Mutating an antibody Fv against a GmrSD N-terminal domain protein

The binder covers a compact surface of loops and short helical stretches on a GmrSD restriction endonuclease N-terminal domain-containing protein from Hyphomicrobiales. Charged residues line one side of this patch, and hydrophobic ones the other. All structures and binding outcomes here are computed, not measured.

Target sequence: MTDLFTALEDSDVVAQVVDEARREARYIVTDFTFEIITTKFREEAESEGDIYVPDYQRKLAWTEAQQSYLIESLILRYPIPPLFFYDIRGRLEIVDGTQRVRSMVRFARGDLALQKLEKLDILNGFHFDQLPEPVRLRLNNTPVRAFVLDDATEAGLRADLFRRLKHVRPDASGRRSSQRCIQRRLHGFDCGMCRI

Starting Fv: VH: QVQLVQSGAEVKKPGSSVKVSCKASGGFFDGSLIIWVRQAPGQGLEWMGRIIVFNGATNYAQKFQGRVTITADKSTTTAYMELSSLRSEDTAVYYCARTDLDLLENAFDDWGQGTLVTVSS VL: DIQMTQSPSTLSASVGDRVTITCRASQSISSNLAWYQQKPGKAPKLLIYKASNLQSGVPSRFSGSGSGTEFTLTISSLQPDDFATYYCQQSFDLPETFGQGTKLEIK

This is the structural model for those sequences.
Amino acid sequence: MTDLFTALEDSDVVAQVVDEARREARYIVTDFTFEIITTKFREEAESEGDIYVPDYQRKLAWTEAQQSYLIESLILRYPIPPLFFYDIRGRLEIVDGTQRVRSMVRFARGDLALQKLEKLDILNGFHFDQLPEPVRLRLNNTPVRAFVLDDATEAGLRADLFRRLKHVRPDASGRRSSQRCIQRRLHGFDCGMCRI
Amino acid sequence: QVQLVQSGAEVKKPGSSVKVSCKASGGFFDGSLIIWVRQAPGQGLEWMGRIIVFNGATNYAQKFQGRVTITADKSTTTAYMELSSLRSEDTAVYYCARTDLDLLENAFDDWGQGTLVTVSS
Amino acid sequence: DIQMTQSPSTLSASVGDRVTITCRASQSISSNLAWYQQKPGKAPKLLIYKASNLQSGVPSRFSGSGSGTEFTLTISSLQPDDFATYYCQQSFDLPETFGQGTKLEIK
Repeated sequence: MTDLFTALEDSDVVAQVVDEARREARYIVTDFTFEIITTKFREEAESEGDIYVPDYQRKLAWTEAQQSYLIESLILRYPIPPLFFYDIRGRLEIVDGTQRVRSMVRFARGDLALQKLEKLDILNGFHFDQLPEPVRLRLNNTPVRAFVLDDATEAGLRADLFRRLKHVRPDASGRRSSQRCIQRRLHGFDCGMCRI
Repeated sequence: QVQLVQSGAEVKKPGSSVKVSCKASGGFFDGSLIIWVRQAPGQGLEWMGRIIVFNGATNYAQKFQGRVTITADKSTTTAYMELSSLRSEDTAVYYCARTDLDLLENAFDDWGQGTLVTVSS
Repeated sequence: DIQMTQSPSTLSASVGDRVTITCRASQSISSNLAWYQQKPGKAPKLLIYKASNLQSGVPSRFSGSGSGTEFTLTISSLQPDDFATYYCQQSFDLPETFGQGTKLEIK
């Protein structure tokens, strides 16, 4: 750290260090709509732009009430944590947001009836195709922020960039900050890596 | 503002069916969520089921599953509740109630006048 | 199914009294509770929705409070028109269940 700050005093060295860091830390910030996410999701990625879950993130751990709470937040356009993807040869591997993406897909496919909603309790018992058309169109067009990390980025740098983009610092328990988002409520979206 | 007028009282024999109508006037019928609630003599209110008018989707209380059918006719702005295999315990006043789905509030302030169905042997 | 239990079952009171009716849910329903008033031979009338919101056209002497499992309906100064049966209803889970009712009688 001290040595780095000393080297950064030279303006030419500073410019080179900054340029190198930018070339190594490649990512794109974009918004995917609910409709795009649910349409592009595949259990086995085949085409460019396909979204898939890596083998180690297979479990849908959220209860149907937690899944429903996410859908309610999307309809209301409440803030939700961004999704994180690795771009691997044009395919999007989910880094963070597996439960959110699986919940969105499950609802869009008619496999989830909304339940235990607090704000939109009139929608309790509704499947996707039962939503009033204005509500369904609103949901389909709801933007979800996504960070797409470049495949060429080294794994260690990807992990560091991911952590910084989430605005979460490791504490003595590091990983436990993300695990504390095992809260059952959608307002825990800010943690982004919650698995339940 | 929305008026719900139900069909008249009926006397039925055990084992038969009854179909109660609920005609809406005013408001936008296709945008309605309509519930059916019954009340046996001297008893409280009992939720039977609901219909989402624009697509005909229904949910029923488990107690009535298999015996109740709730429908809506958009052309006549009328909802129906049919209860089959009637028993003496089905003697009750049957109510329809409506809310506008666009309000996104689960608040039923439009009620029909009620229909007495008497099941006697 | 979520059970809704009202107390008391019957309440005798005089005009001008402050009256409180309680409703208990068998599990948390957040604030997803409505109160209805019903007079003999009439359909129920919505008073309160989402535990505490007064329905349009309902006198301000009616109020609701509570969340989770315990809820109250309060009439601050009882009027002759208020003698009726009162029902709570949860909208958190299907079927939307009612309490058994509280009959408010003139003393």

HC and LC denote the binder's heavy and light variable domains, each numbered sequentially rather than by an antibody scheme. At the start, the LC faces target K116, E118 and D121, the HC covers target I122, F126 and P132, and both reach target N124. Each candidate is built on the running best and compared with it.

Candidate 1. HC I52L + HC F54I + LC S91T is predicted to boost binding. In CDR-H2, L52 packs against target F126 as isoleucine did, while I54 gives up the phenylalanine's contacts with target Q130, L131 and P132. In CDR-L3, T91 retains a hydroxyl and the hydrogen bond to target D121, but loses the serine's packing there and its backbone hydrogen bond to target N124. These contacts do not explain the gain, and no single mutation can take the credit. All three carry forward.

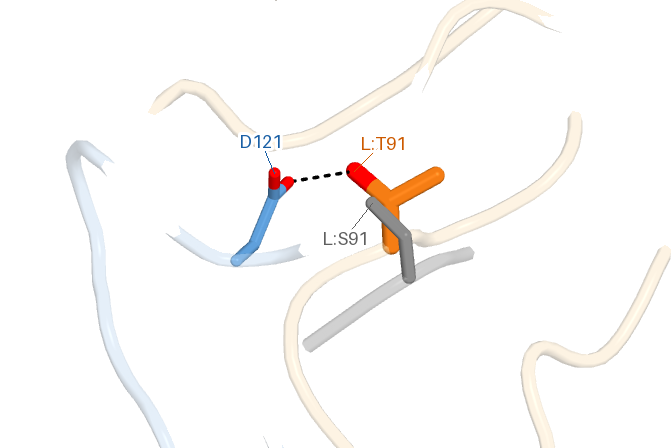
LC S91T beside target D121, with the old side chain in gray, the new one in orange and target residues in blue. These views use one predicted model apiece and draw its polar contacts as dashes; the text goes by what most predictions agree on, which may be fewer bonds.

Candidate 2. With HC L52Q + HC N59G + HC L104S, the modelled interface deteriorates sharply. Before mutation, L52 rests on target F126, N59 grazes target G125 and F126, and L104 in CDR-H3 lies against target L120. The candidate cannot be placed reliably, so its contacts are unknown. Making two greasy side chains polar may cost hydrophobic burial, though the glycine could also contribute.

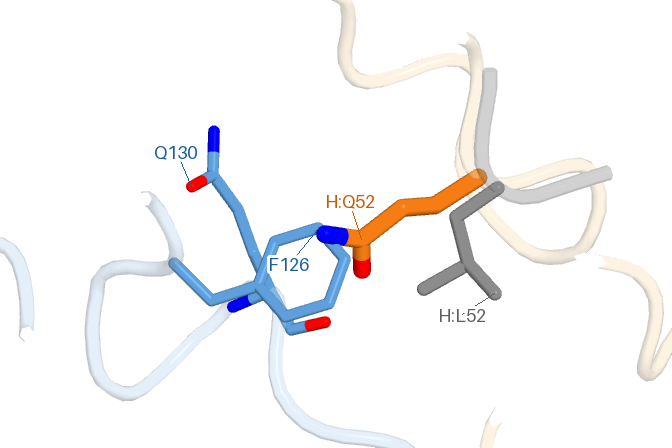
HC L52Q laid onto the earlier design's pose, with target F126 and Q130.

Candidate 3. LC L94G brings a large predicted loss. This CDR-L3 leucine only brushes target N124 and G125, yet without it no dependable binding mode emerges. Such light contact hardly explains the result. Glycine may loosen the loop that presents LC T91 and F92, so a residue can matter without touching much of the target.

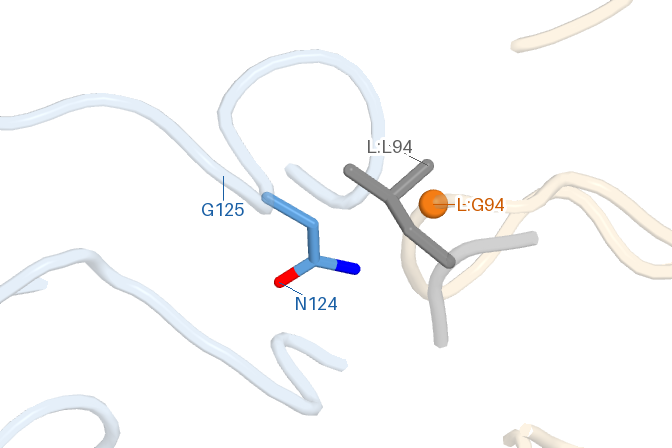
LC L94G superimposed on the earlier design's pose, near target N124 and G125.

Candidate 4. For HC R50H + LC F92L + LC L94P, the predicted effect is strongly negative. In the running best, HC R50 in CDR-H2 hydrogen-bonds to the backbone of target N124 and lies against target F126. LC F92 packs on target K116 and bonds to target N124 through its own backbone, with LC L94 nearby. The candidate's placement is uncertain. Histidine may lack arginine's reach and proline may distort CDR-L3, but the causes cannot be separated.

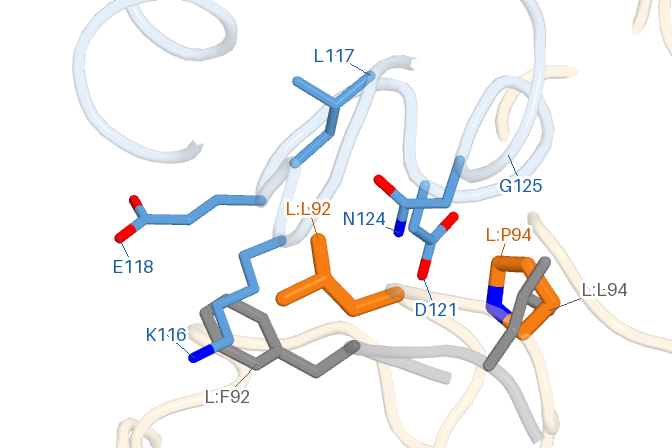
LC F92L and L94P laid onto the earlier design's pose, with target K116, L117, E118, D121, N124 and G125.

Candidate 5. HC N106V is predicted to be deleterious. The CDR-H3 asparagine hydrogen-bonds to target D121 and packs against it and target I122. Valine keeps the packing but can bond to the aspartate only through its backbone. New contacts elsewhere, from HC L52 to target P132 and from LC K50 to the target E118 backbone, do not compensate. A polar amide probably suits the neighboring carboxylate better than a branched hydrocarbon does.

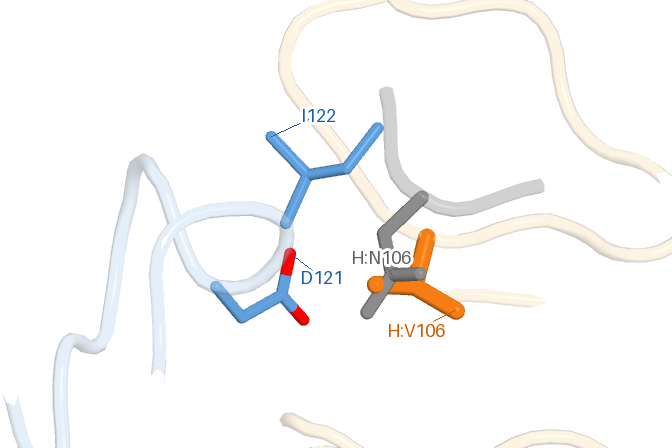
HC N106V next to target D121 and I122.

Candidate 6. A predicted loss follows LC F92R. Arginine preserves the phenylalanine's packing on target K116 and backbone bond to target N124. It adds a salt bridge to target E118 and a hydrogen bond to the target K116 backbone, and LC Q27 also bonds to that lysine. Still, the extra polar contacts may not repay the cost of shedding water and immobilizing a flexible side chain.

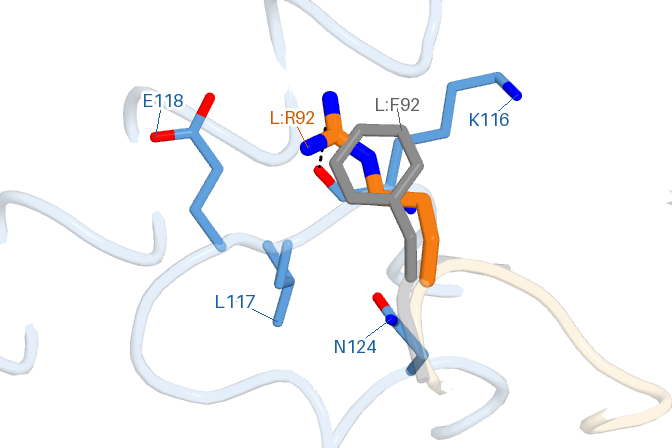
LC F92R among target K116, L117, E118 and N124.

Candidate 7. LC D93Y is predicted to be neutral. Both aspartate and tyrosine pack against target K116, suggesting that this CDR-L3 position does not need a negative charge. Elsewhere, HC L52 and I54 reach target P132 and HC N55 bonds to the target L131 backbone, while LC N32 loses its bond to the target L117 backbone. These shifts may offset one another. The running best keeps D93.

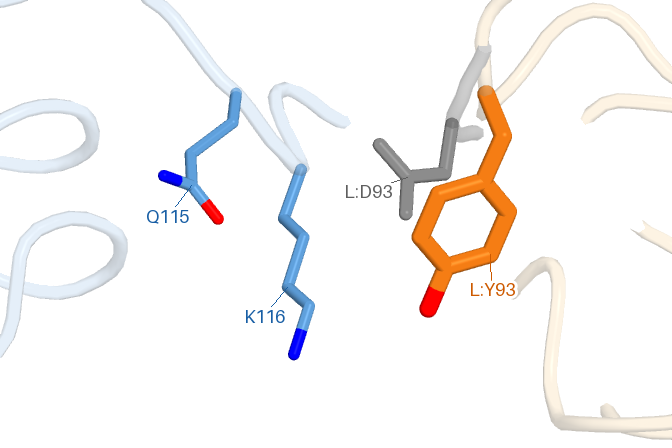
LC D93Y alongside target Q115 and K116.

Candidate 8. HC L101A + HC L104I + HC N106Y is predicted to diminish binding severely. All three sit in CDR-H3, where L101 covers target I122 and P132, L104 meets target L120, and N106 engages target D121 and I122. No trustworthy arrangement is found for the new complex. Alanine could leave a cavity and tyrosine could crowd the aspartate, but this combination does not single out a cause.

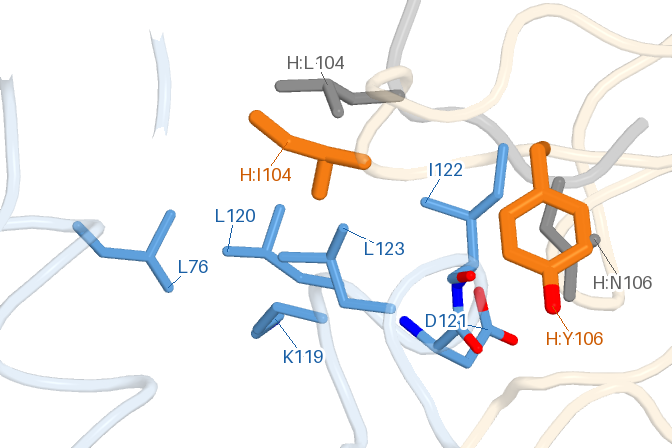
HC L104I and N106Y placed on the earlier design's pose, with target L76, K119, L120, D121, I122 and L123.

Candidate 9. HC L52F + LC S30G + LC F92W gives a steep predicted loss. The original residues pack against target F126, E118 and K116, respectively, and the candidate's orientation is too uncertain to show what replaces those contacts. The larger rings might not fit, or glycine might slacken CDR-L1.

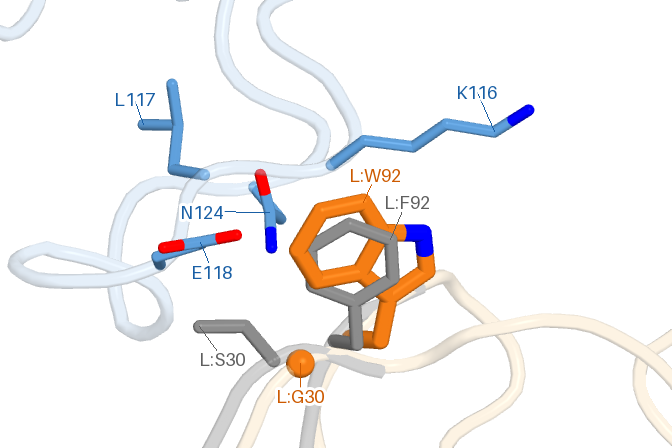
LC F92W and S30G with target K116, L117, E118 and N124.

Candidate 10. The modelled interface deteriorates with HC L104E. Leucine packs against target L120, whereas glutamate finds no lasting partner. The HC picks up other contacts, L52 with target P132, A57 with target F126 and N59 with target G125, without making up the difference. A carboxylate is probably a poor replacement for leucine's fit against a nonpolar neighbor.

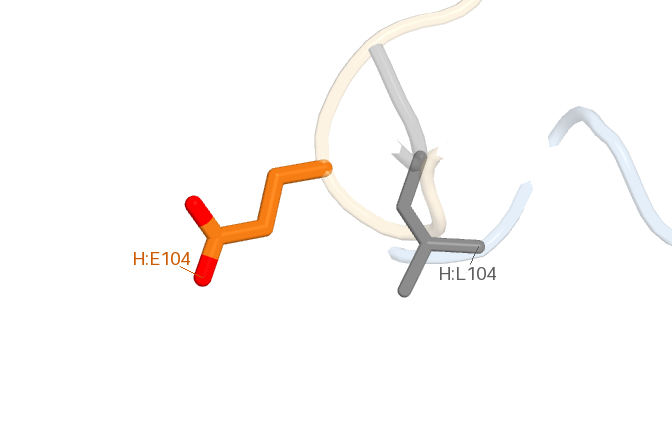
HC L104E with the old binder laid onto the new pose, and no target residue close enough to be drawn.

Candidate 11. HC L104I has a markedly negative predicted effect. Leucine's packing on target L120 gives way to glancing contact with target K119 and L120, and the binder shifts on the target. Isoleucine is similarly hydrophobic but branches closer to the backbone, so this position seems to depend on shape as well as greasiness. The mutation may also account for part of the loss in candidate 8.

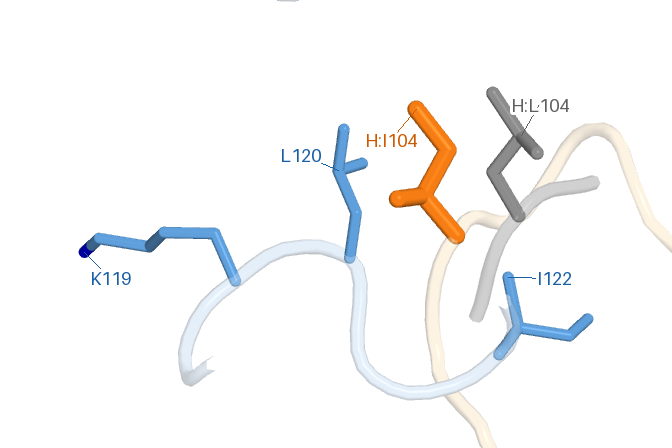
HC L104I near target K119, L120 and I122.

Candidate 12. LC F92Q is predicted to weaken binding. Glutamine keeps the backbone bond to target N124 and trades packing on target K116 for hydrogen bonds to the backbones of target K116 and L117. Meanwhile, LC N32 loses its bonds to target L117 and D121 and its packing on target E118, although HC L52 and A57 gain contact with target P132 and F126, respectively. Together with the arginine result, this suggests that added polar bonds cannot replace the phenyl ring's fit.

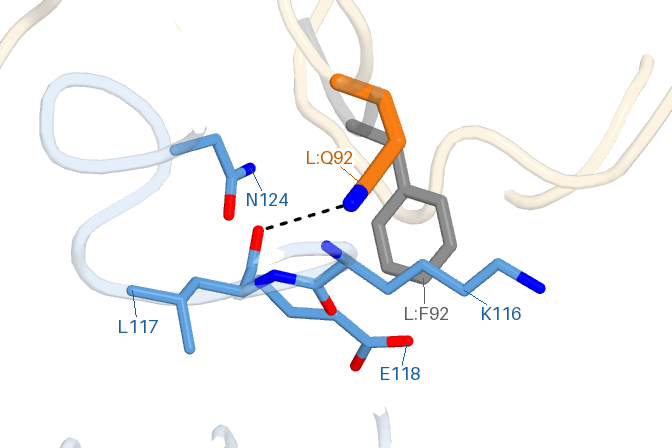
LC F92Q beside target K116, L117, E118 and N124.

Candidate 13. HC N55T + LC N32S + LC T91I is predicted to be highly deleterious. Each original residue makes hydrogen bonds: HC N55 to the target Q130 backbone, LC N32 to target D121 and the backbones of target L117 and E118, and LC T91 to target D121. The candidate yields no reliable model of the complex. Serine is shorter than asparagine and isoleucine has no hydroxyl, so the network around the aspartate plausibly suffers, though individual effects remain unknown.

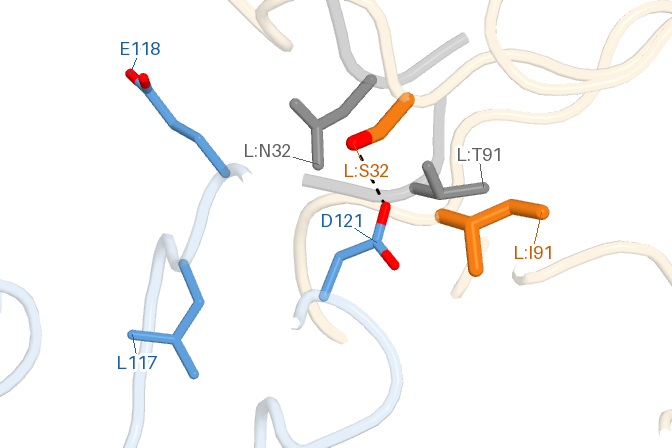
LC N32S and T91I with target L117, E118 and D121.

Candidate 14. With HC L101F, the modelled interface improves. Phenylalanine maintains the leucine's contacts with target I122 and P132 and extends to target L123 and F126. These residues form a hydrophobic hollow that the broad ring probably fills more completely. This candidate becomes the running best.

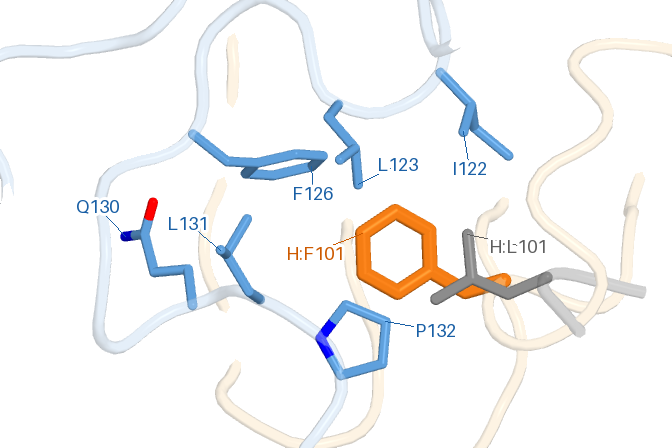
HC L101F among target I122, L123, F126, Q130, L131 and P132.

Candidate 15. HC I54R delivers a predicted gain. Neither isoleucine nor arginine holds a persistent contact with the target, although HC L33 in CDR-H1 now packs on target F126. The contacts leave the gain largely unexplained; arginine may suit an exposed position or subtly alter the neighboring loops. The mutation is kept.

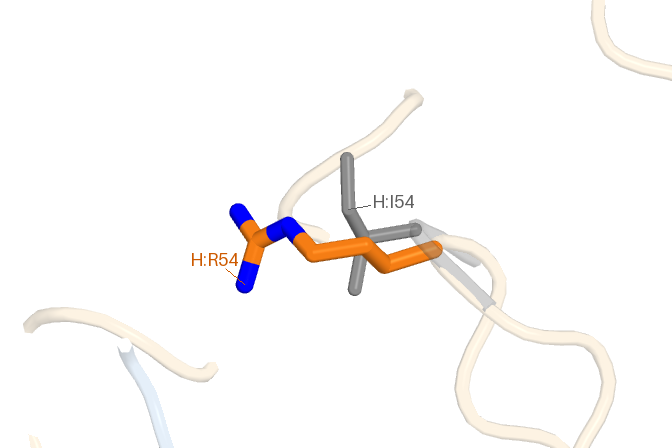
HC I54R, with no target residue near enough to be drawn.

Candidate 15 is the best design overall, with a confidently modelled interface and a large predicted gain over the start. Relative to the starting Fv, it carries HC I52L + HC F54R + HC L101F + LC S91T.

Final Fv: VH: QVQLVQSGAEVKKPGSSVKVSCKASGGFFDGSLIIWVRQAPGQGLEWMGRILVRNGATNYAQKFQGRVTITADKSTTTAYMELSSLRSEDTAVYYCARTDFDLLENAFDDWGQGTLVTVSS VL: DIQMTQSPSTLSASVGDRVTITCRASQSISSNLAWYQQKPGKAPKLLIYKASNLQSGVPSRFSGSGSGTEFTLTISSLQPDDFATYYCQQTFDLPETFGQGTKLEIK

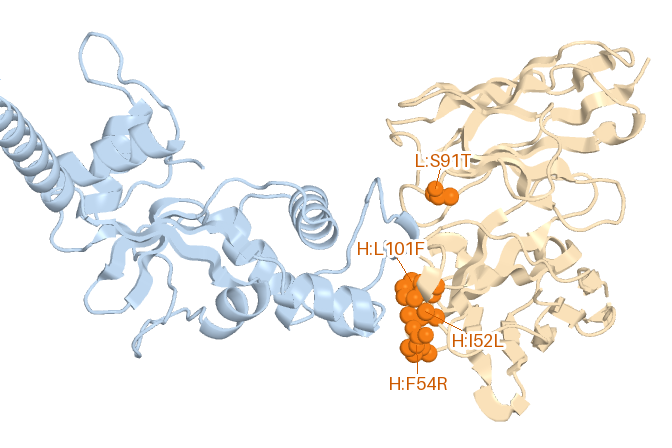
The whole final complex, with the target in pale blue, the binder in pale orange and side chains that differ from the start as orange spheres.

On this target, the predictions favor pairing hydrophobic packing with a polar network. Phenylalanine at HC 101 suits the hollow formed by target I122, L123, F126 and P132, with HC L33, L52 and A57 covering parts of its rim. HC 104 favors leucine, which finally rests on target P132 and V135. Around target D121, the best model has hydrogen bond donors at LC N32 and T91, a salt bridge from LC K50 and the amide of HC N106 close by. HC R50 holds the target N124 backbone, and LC 92 favors phenylalanine against target K116. LC 93 tolerates tyrosine, and HC 54 does better with arginine than isoleucine despite making no stable contact. The predictions argue against glycine at LC 94, arginine or glutamine at LC 92, valine at HC 106, and glutamate or isoleucine at HC 104.